# Fitting a helical minibinder to an ethanolamine utilization protein

A surface built largely from loops, with oily side chains lying among charged ones, poses an awkward chemical problem. A binder has to cover the oily parts while compensating any polar group that it cuts off from water. Here that surface belongs to an ethanolamine utilization protein from leotiomyceta, and the binder is an 83-residue miniprotein with three helices.

The target sequence, possibly a single domain of the protein, is: MGNFVSKVKAKRTSAQKANPTITTTTDTMGDAKTPIKMTHYAGAQKTFDPPLIAHDNHFLGDVSTSGDEKMPITAGFYHFKPGTPLEYTYTYEEMKIILEGEGTLKDGSGQEVHAKAGDVFYFPKGSVITFSTERPEGVKAFFCGQRARGAA

The starting binder is: QRDGFPNEELRDLIYDASVLAQLDIDREPESKAEQRRLAAEASRLVRRAARAVDREPRLTRRQRRAHRRRFRRLERELRRIQQ

Predicted starting complex, target first:
């Protein structure tokens, strides 16, 4: 069920970079309007294979981005494994939940959190976060941030 | 350390080829013709990204190999869709 070939994902770059065609618009409210569809990413936690984005141990991919050109939200998965920590500066806001594994998140105030599955984080605009783990299986997280696709 | 993304164009290209091609493979298209068209577009993007990765001197051998392996997998799936 979760990873069969009929998974649906949002249309990519050409729609989101130049002129997004992902229809999250609500301007069709009325009698003769086509119903607005939701998008189902079945089994995505297990089947989505995020690309390497930093060092040799940080993997991130954006699964879905809303159609609002000014204030899009973008969601996806972030996996990281033992190795060089990733230091990341947020130029936008983001929420993240840890789905699997355990790791360490540290912010610029010196706060250090030993994160585990089920933990939720809010990353304010301007925050600087370091992500690392000692666990060989790594950490998997889902996020939703207010940013364009690919901006992470 | 940085993974050798010297500019936004390379980063966007690698990201698009890695993520958006995967999304095109997994999506449910409105028609077979549309599916083939999107797969062909994604295939061109993957090939372009693969060439850019091969030409980028700041990537380590491990990073380059990881990107190439992913691009080869995506190309196989996209070719299958286009048949």

Every structure and every effect on binding described here comes from computation, with nothing measured. Each variant is compared with the template, meaning the best design so far. Residues belong to the binder unless they are called the target's.

## 1. Gln1Leu and Asp16Trp

The starting binder has no reliable placement on the target, so its contacts are unknown. What happens if the terminal Gln1 becomes leucine and Asp16, in helix 1, becomes tryptophan? Predicted affinity stays about level. The added hydrophobic surface leaves the placement unresolved.

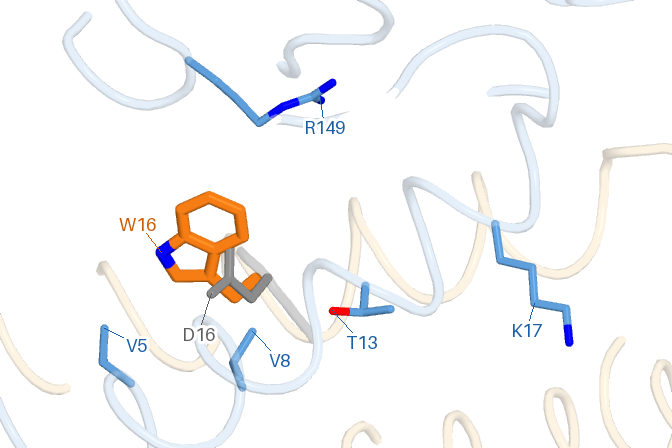
Asp16Trp near target Val5, Val8 and Arg149, with the old side chain gray, the new one orange and target residues blue. Dashes in these pictures mark polar contacts in a single prediction; some don't hold up in repeat predictions, and the text doesn't count them.

## 2. Glu28Lys

Does reversing the charge of Glu28, in the loop after helix 1, make a difference? The variant is predicted to bind much like the template, and it too lacks a dependable position.

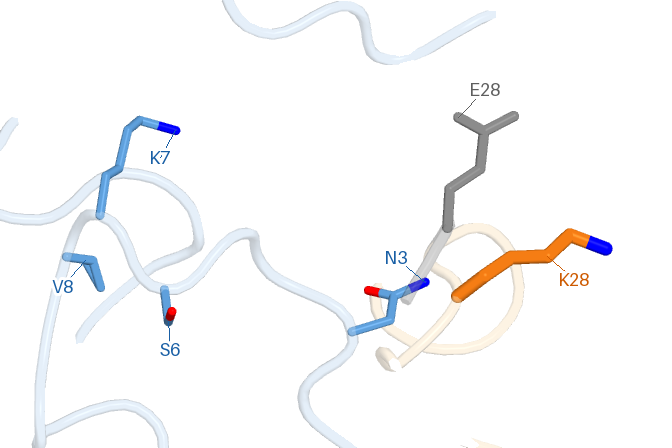
Glu28Lys with target Asn3, Ser6, Lys7 and Val8.

## 3. Glu28Gln

What if the same glutamate becomes glutamine, similar in shape but neutral? Again, predicted affinity hardly moves. Together with the lysine result, this suggests that charge here matters little to this template.

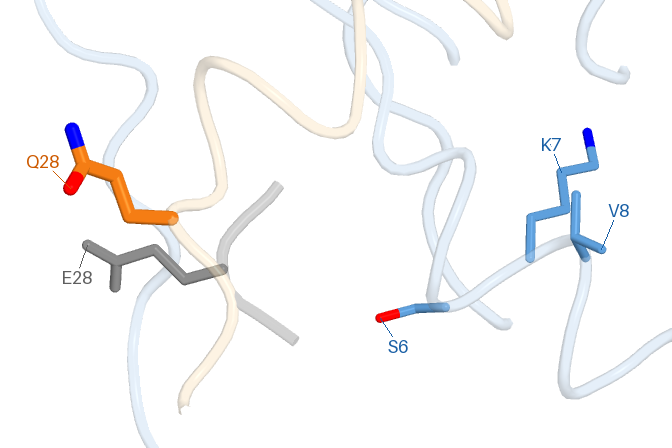
Glu28Gln with target Ser6, Lys7 and Val8.

## 4. Glu41Gly

Glu41 lies in helix 2. What follows when glycine removes its side chain altogether? The predicted stability of the complex is essentially unchanged. Glycine generally loosens helices, but no such cost shows here.

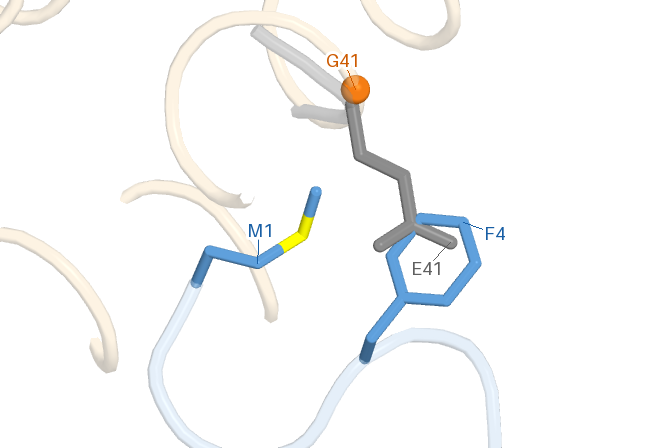
Glu41Gly near target Met1 and Phe4, with the old binder overlaid on the new pose.

## 5. Phe5Trp

Phe5 sits in the opening loop. How does the larger ring system of tryptophan fare? Predicted binding is about the same, so phenylalanine stays. Trp5 does rest against target Leu52 and Ile53 and hydrogen-bonds to the latter's backbone, a reminder that plausible contacts need not bring a gain.

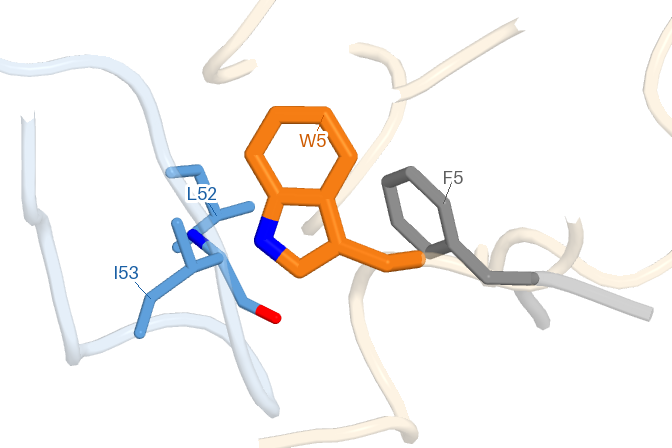
Phe5Trp with target Leu52 and Ile53.

## 6. Gln22Arg

Suppose the neutral Gln22 of helix 1 becomes a longer, positive arginine. Which way does the prediction go? Predicted affinity falls. Size or charge could be responsible, but the placement is too uncertain to tell.

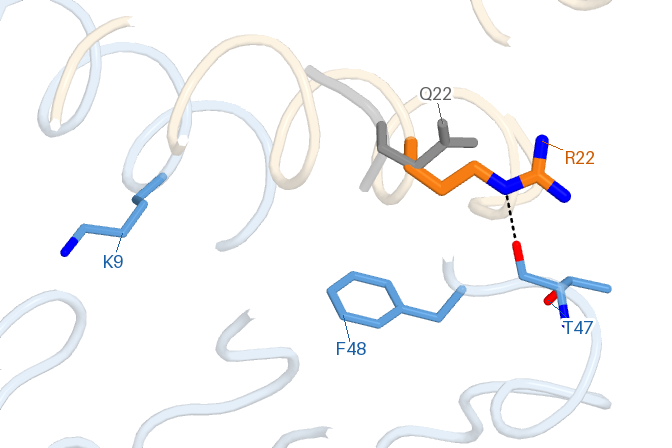
Gln22Arg with target Lys9, Thr47 and Phe48.

## 7. Arg70Glu

What does a charge reversal do at Arg70, in helix 3? This substitution is predicted to destabilize the complex. An acid here may be repelled by acidic groups on the target, although no trustworthy contacts confirm it.

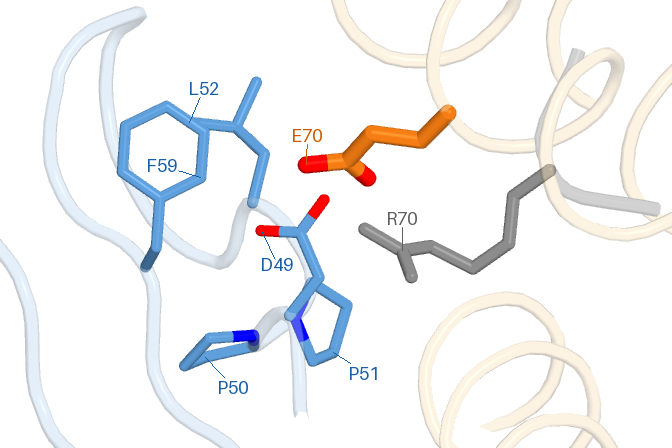
Arg70Glu with target Asp49, Pro50 and Pro51.

## 8. Gln63Tyr

Earlier in helix 3, what comes of exchanging the amide of Gln63 for a tyrosine ring? The variant is predicted to bind more weakly. The stiff, bulky ring may be harder to accommodate, but without a settled geometry that is a guess.

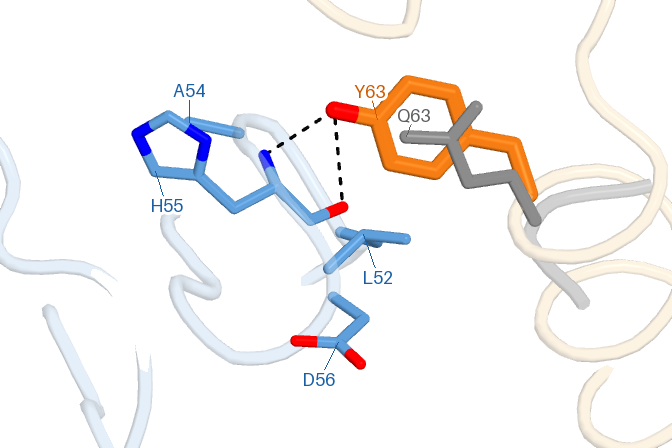
Gln63Tyr with target Leu52, His55 and Asp56.

## 9. Asp24Thr and Glu28Pro

Now two acids go at once: Asp24 in helix 1 becomes threonine, and the loop's Glu28 becomes proline. What is the net effect? Predicted affinity falls. Since position 28 tolerates losing its charge, suspicion rests on proline's rigid backbone or on the change at 24, and this variant cannot separate them.

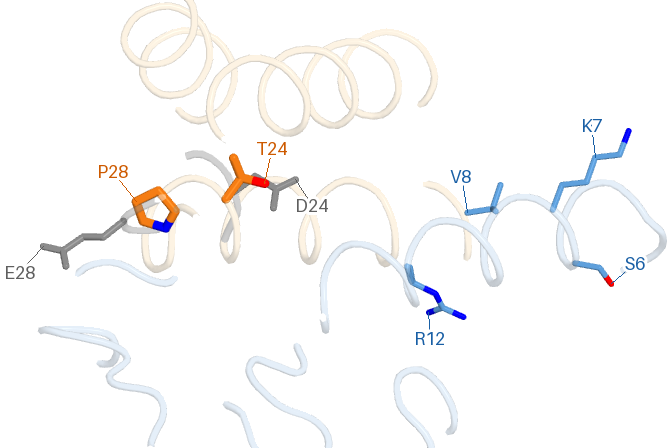
Asp24Thr and Glu28Pro with target Ser6, Lys7, Val8 and Arg12.

## 10. Phe5Asp

Back in the opening loop, how does a small acid compare with Phe5? Weaker binding is predicted, with no clear placement. Because tryptophan is tolerated and aspartate is not, the position seems to prefer a large hydrophobic side chain.

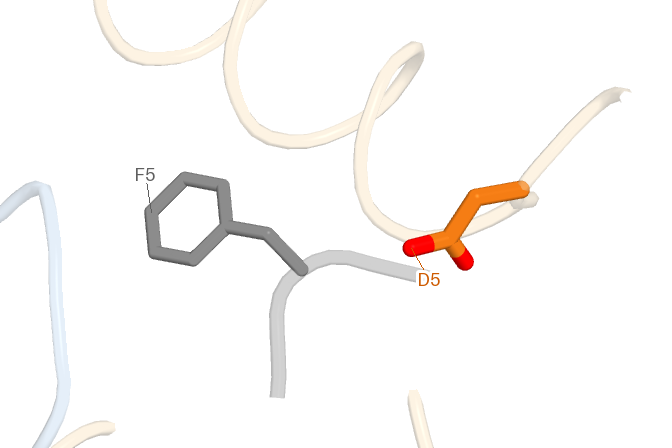
Phe5Asp, with the old binder overlaid on the new pose and no target residue near enough to draw.

## 11. Arg73Gln

What if Arg73, in helix 3, stays polar but loses its charge as glutamine? The complex is predicted to be less stable. A lost electrostatic attraction would make sense, though this variant offers no firm contacts to check.

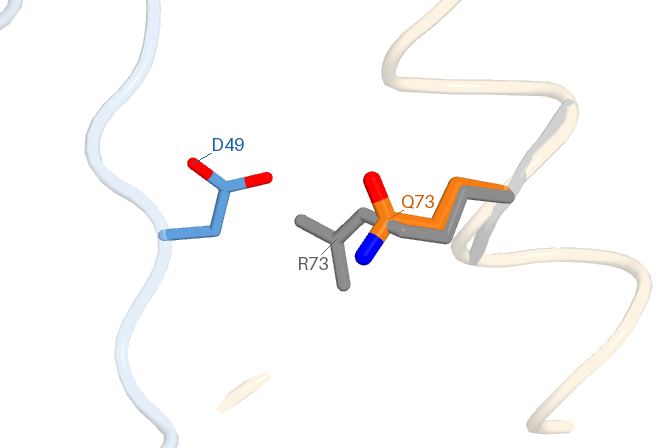
Arg73Gln near target Asp49, with the old binder overlaid on the new pose.

## 12. Leu38Ala

What does trimming Leu38, in helix 2, down to alanine do? Predicted affinity rises, and this variant becomes the template. The binder now sits definitely enough for its contacts to be read, yet Ala38 has no consistent partner on the target. The contacts therefore do not explain the gain, which may come indirectly from how the helices settle.

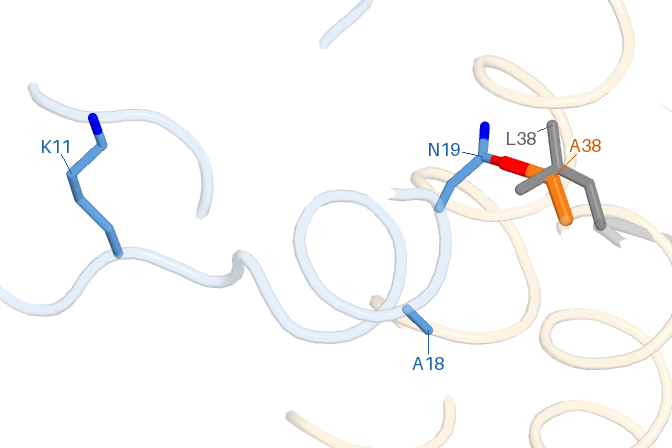
Leu38Ala with target Lys11, Ala18 and Asn19.

## 13. Val19Leu

In the new template, Val19 of helix 1 lies against target Phe48 and Pro51. What does leucine's extra carbon do there? The variant is predicted to bind more weakly, and its placement becomes uncertain. Both side chains are hydrophobic, so shape is the likely issue: the space may fit only the shorter one.

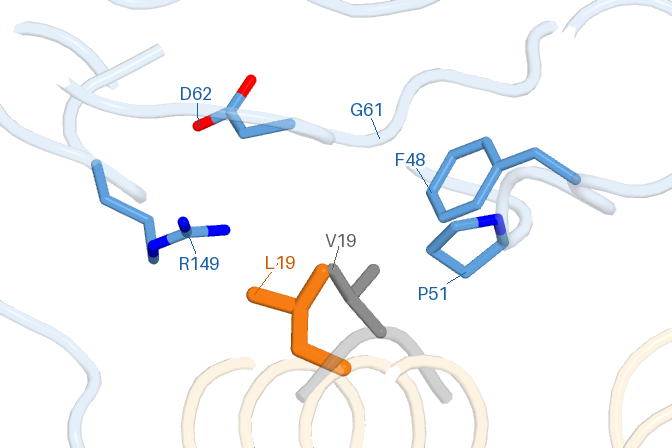
Val19Leu overlaid on the earlier design's pose, near target Phe48, Pro51 and Asp62.

## 14. Tyr15Leu

One turn away, Tyr15 contacts target Asp62 and Gly150 and hydrogen-bonds to that aspartate. How does leucine do in its place? Predicted affinity falls sharply, and no reliable arrangement remains. Leucine has neither the ring's reach nor a hydrogen-bonding side chain, so the binder probably loses an anchor.

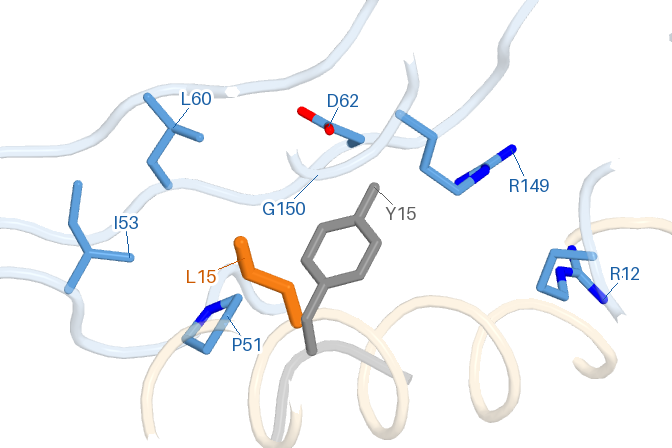
Tyr15Leu with target Pro51, Ile53, Asp62 and Gly150.

## 15. Arg70Leu

Arg70 lies along target Asp49, Pro50 and Pro51, forming a salt bridge with the aspartate and a hydrogen bond to the backbone of target Pro50. What happens with leucine here? The variant is predicted to bind far more tightly and becomes the template.

The binder shifts, and Leu70 sits against target Asp49 and Pro51. Arg69 gains a salt bridge to that aspartate, while Arg73 stops packing against it. Leucine plausibly gives the proline ring a nonpolar partner while a neighbor handles the charge. That reading also fits the earlier loss with glutamate, which suits neither a proline ring nor an acid.

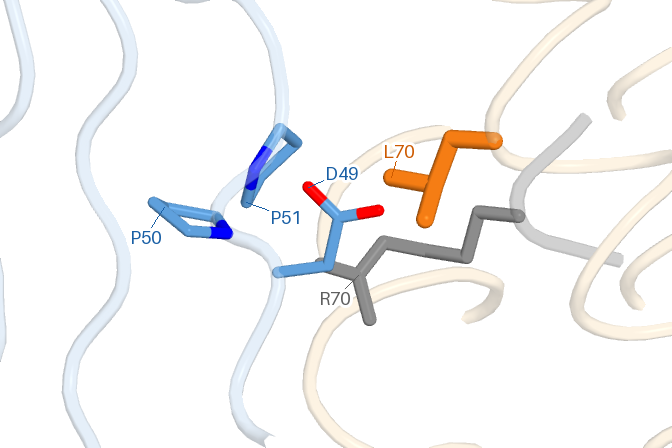
Arg70Leu with target Asp49, Pro50 and Pro51.

## 16. Ala21Tyr and His67Tyr

Ala21 in helix 1 makes no lasting contact with the target, whereas His67 in helix 3 leans on target Leu52. What if both become tyrosine? The pair is predicted to destabilize the complex greatly, and the binder's position is no longer clear. Either ring might crowd its surroundings, so neither can be blamed alone.

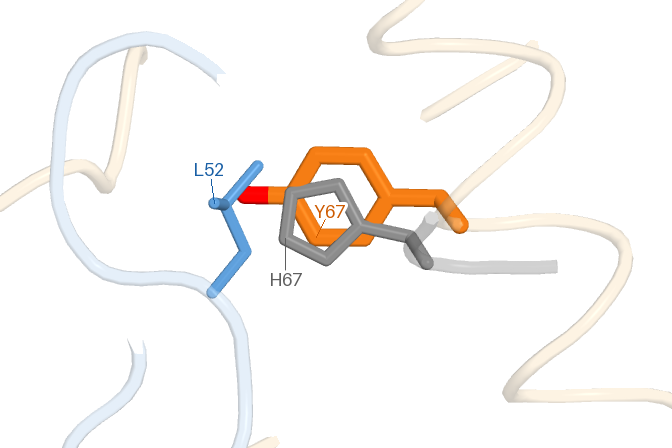
His67Tyr overlaid on the earlier design's pose, near target Leu52.

## 17. Leu20Ser

Leu20, in helix 1, only grazes target Val8. Does a small, polar serine change anything? Predicted affinity holds roughly steady, and the template keeps leucine. Ser20 finds no regular partner, while a shift of the binder brings Tyr15 against target Ile53. Position 20 appears peripheral to the interface.

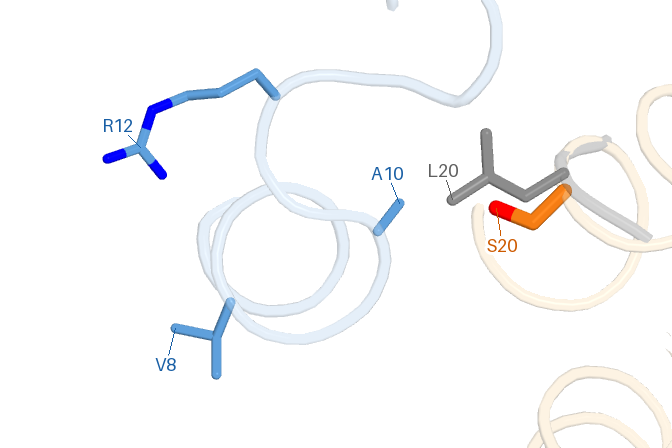
Leu20Ser with target Val8, Ala10 and Arg12.

## 18. Asp26Met and His67Ile

Asp26, in helix 1, just brushes target Thr47, and His67 still rests on target Leu52. What do methionine at 26 and isoleucine at 67 do together? Predicted affinity rises steeply, and both substitutions enter the template.

Met26 nestles against target Tyr41, Ala44 and Phe48, and Ile67 keeps the contact with target Leu52. As the binder repositions, Phe5 meets target Ala54, the backbone of Asp3 hydrogen-bonds to target His55, and Arg11 bonds to the backbone of target Ile53. Flexible methionine probably suits the aromatic patch better than an acid does, and isoleucine is a natural partner for leucine, but the credit belongs to the pair.

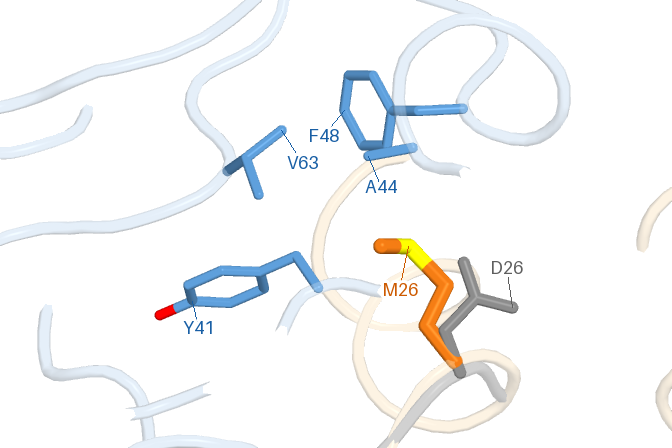
Asp26Met near target Tyr41, Ala44, Phe48 and Val63, with the old binder overlaid on the new pose.

## 19. Tyr15Arg

Tyr15 now touches target Pro51, Ile53, Leu60, Gly61, Asp62 and Gly150, and hydrogen-bonds to both the side chain and backbone of that aspartate. How does arginine compare? It is predicted to bind about equally well, so tyrosine stays.

The binder moves, with Arg15 lying on target Pro51 and hydrogen-bonding to the backbone of target Gly150. Given leucine's poor result in an earlier template, this position seems to need reach and a polar tip, which tyrosine and arginine both supply.

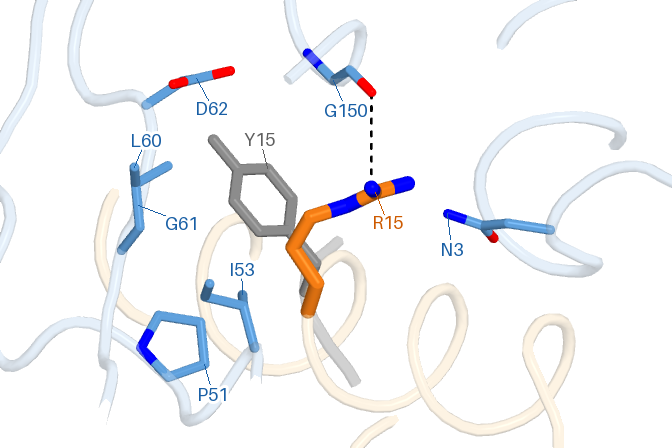
Tyr15Arg with target Pro51, Ile53, Asp62 and Gly150.

## What the target wants from a binder

The best design is variant 18, which carries Asp26Met, Leu38Ala, His67Ile and Arg70Leu. It is predicted to bind far more tightly than the start, through a confidently modelled interface.

Its sequence is: QRDGFPNEELRDLIYDASVLAQLDIMREPESKAEQRRAAAEASRLVRRAARAVDREPRLTRRQRRAIRRLFRRLERELRRIQQ

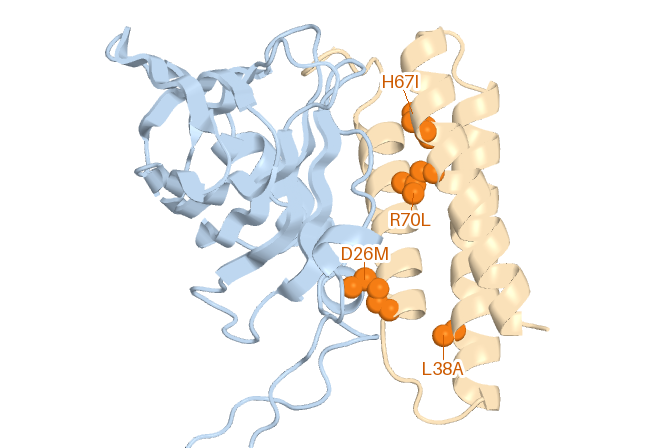
The final complex, with the target pale blue, the binder pale orange and the side chains that differ from the start as orange spheres.

The predictions favor a binder that covers the target loop from Phe48 to Asp56 using helices 1 and 3 and the opening loop. Around target Pro51, they favor a long, hydrogen-bonding side chain at 15, compact valine at 19 and nonpolar leucine at 70. An aromatic residue at 5 suits target Leu52 and Ile53. Methionine at 26 and isoleucine at 67 are favored together, facing the target's aromatic patch and its Leu52 respectively. Alanine at 38 helps without a consistent contact.

Polar partners complete the modelled interface. Arg69 and Arg73 pair with target Asp49, Arg62 pairs with target Asp56, and Gln22 and Gln63 hydrogen-bond to the target's backbone. Of these, positions 62 and 69 are untested by substitution.

The predictions disfavor acids at 5 or 70, leucine at 15 or 19, arginine at 22, tyrosine at 63 and glutamine at 73. They also disfavor tyrosines at 21 and 67 together, and threonine at 24 combined with proline at 28. Overall, they favor closely fitted nonpolar side chains on the target's oily patches, with polar neighbors to satisfy its acids and exposed backbone.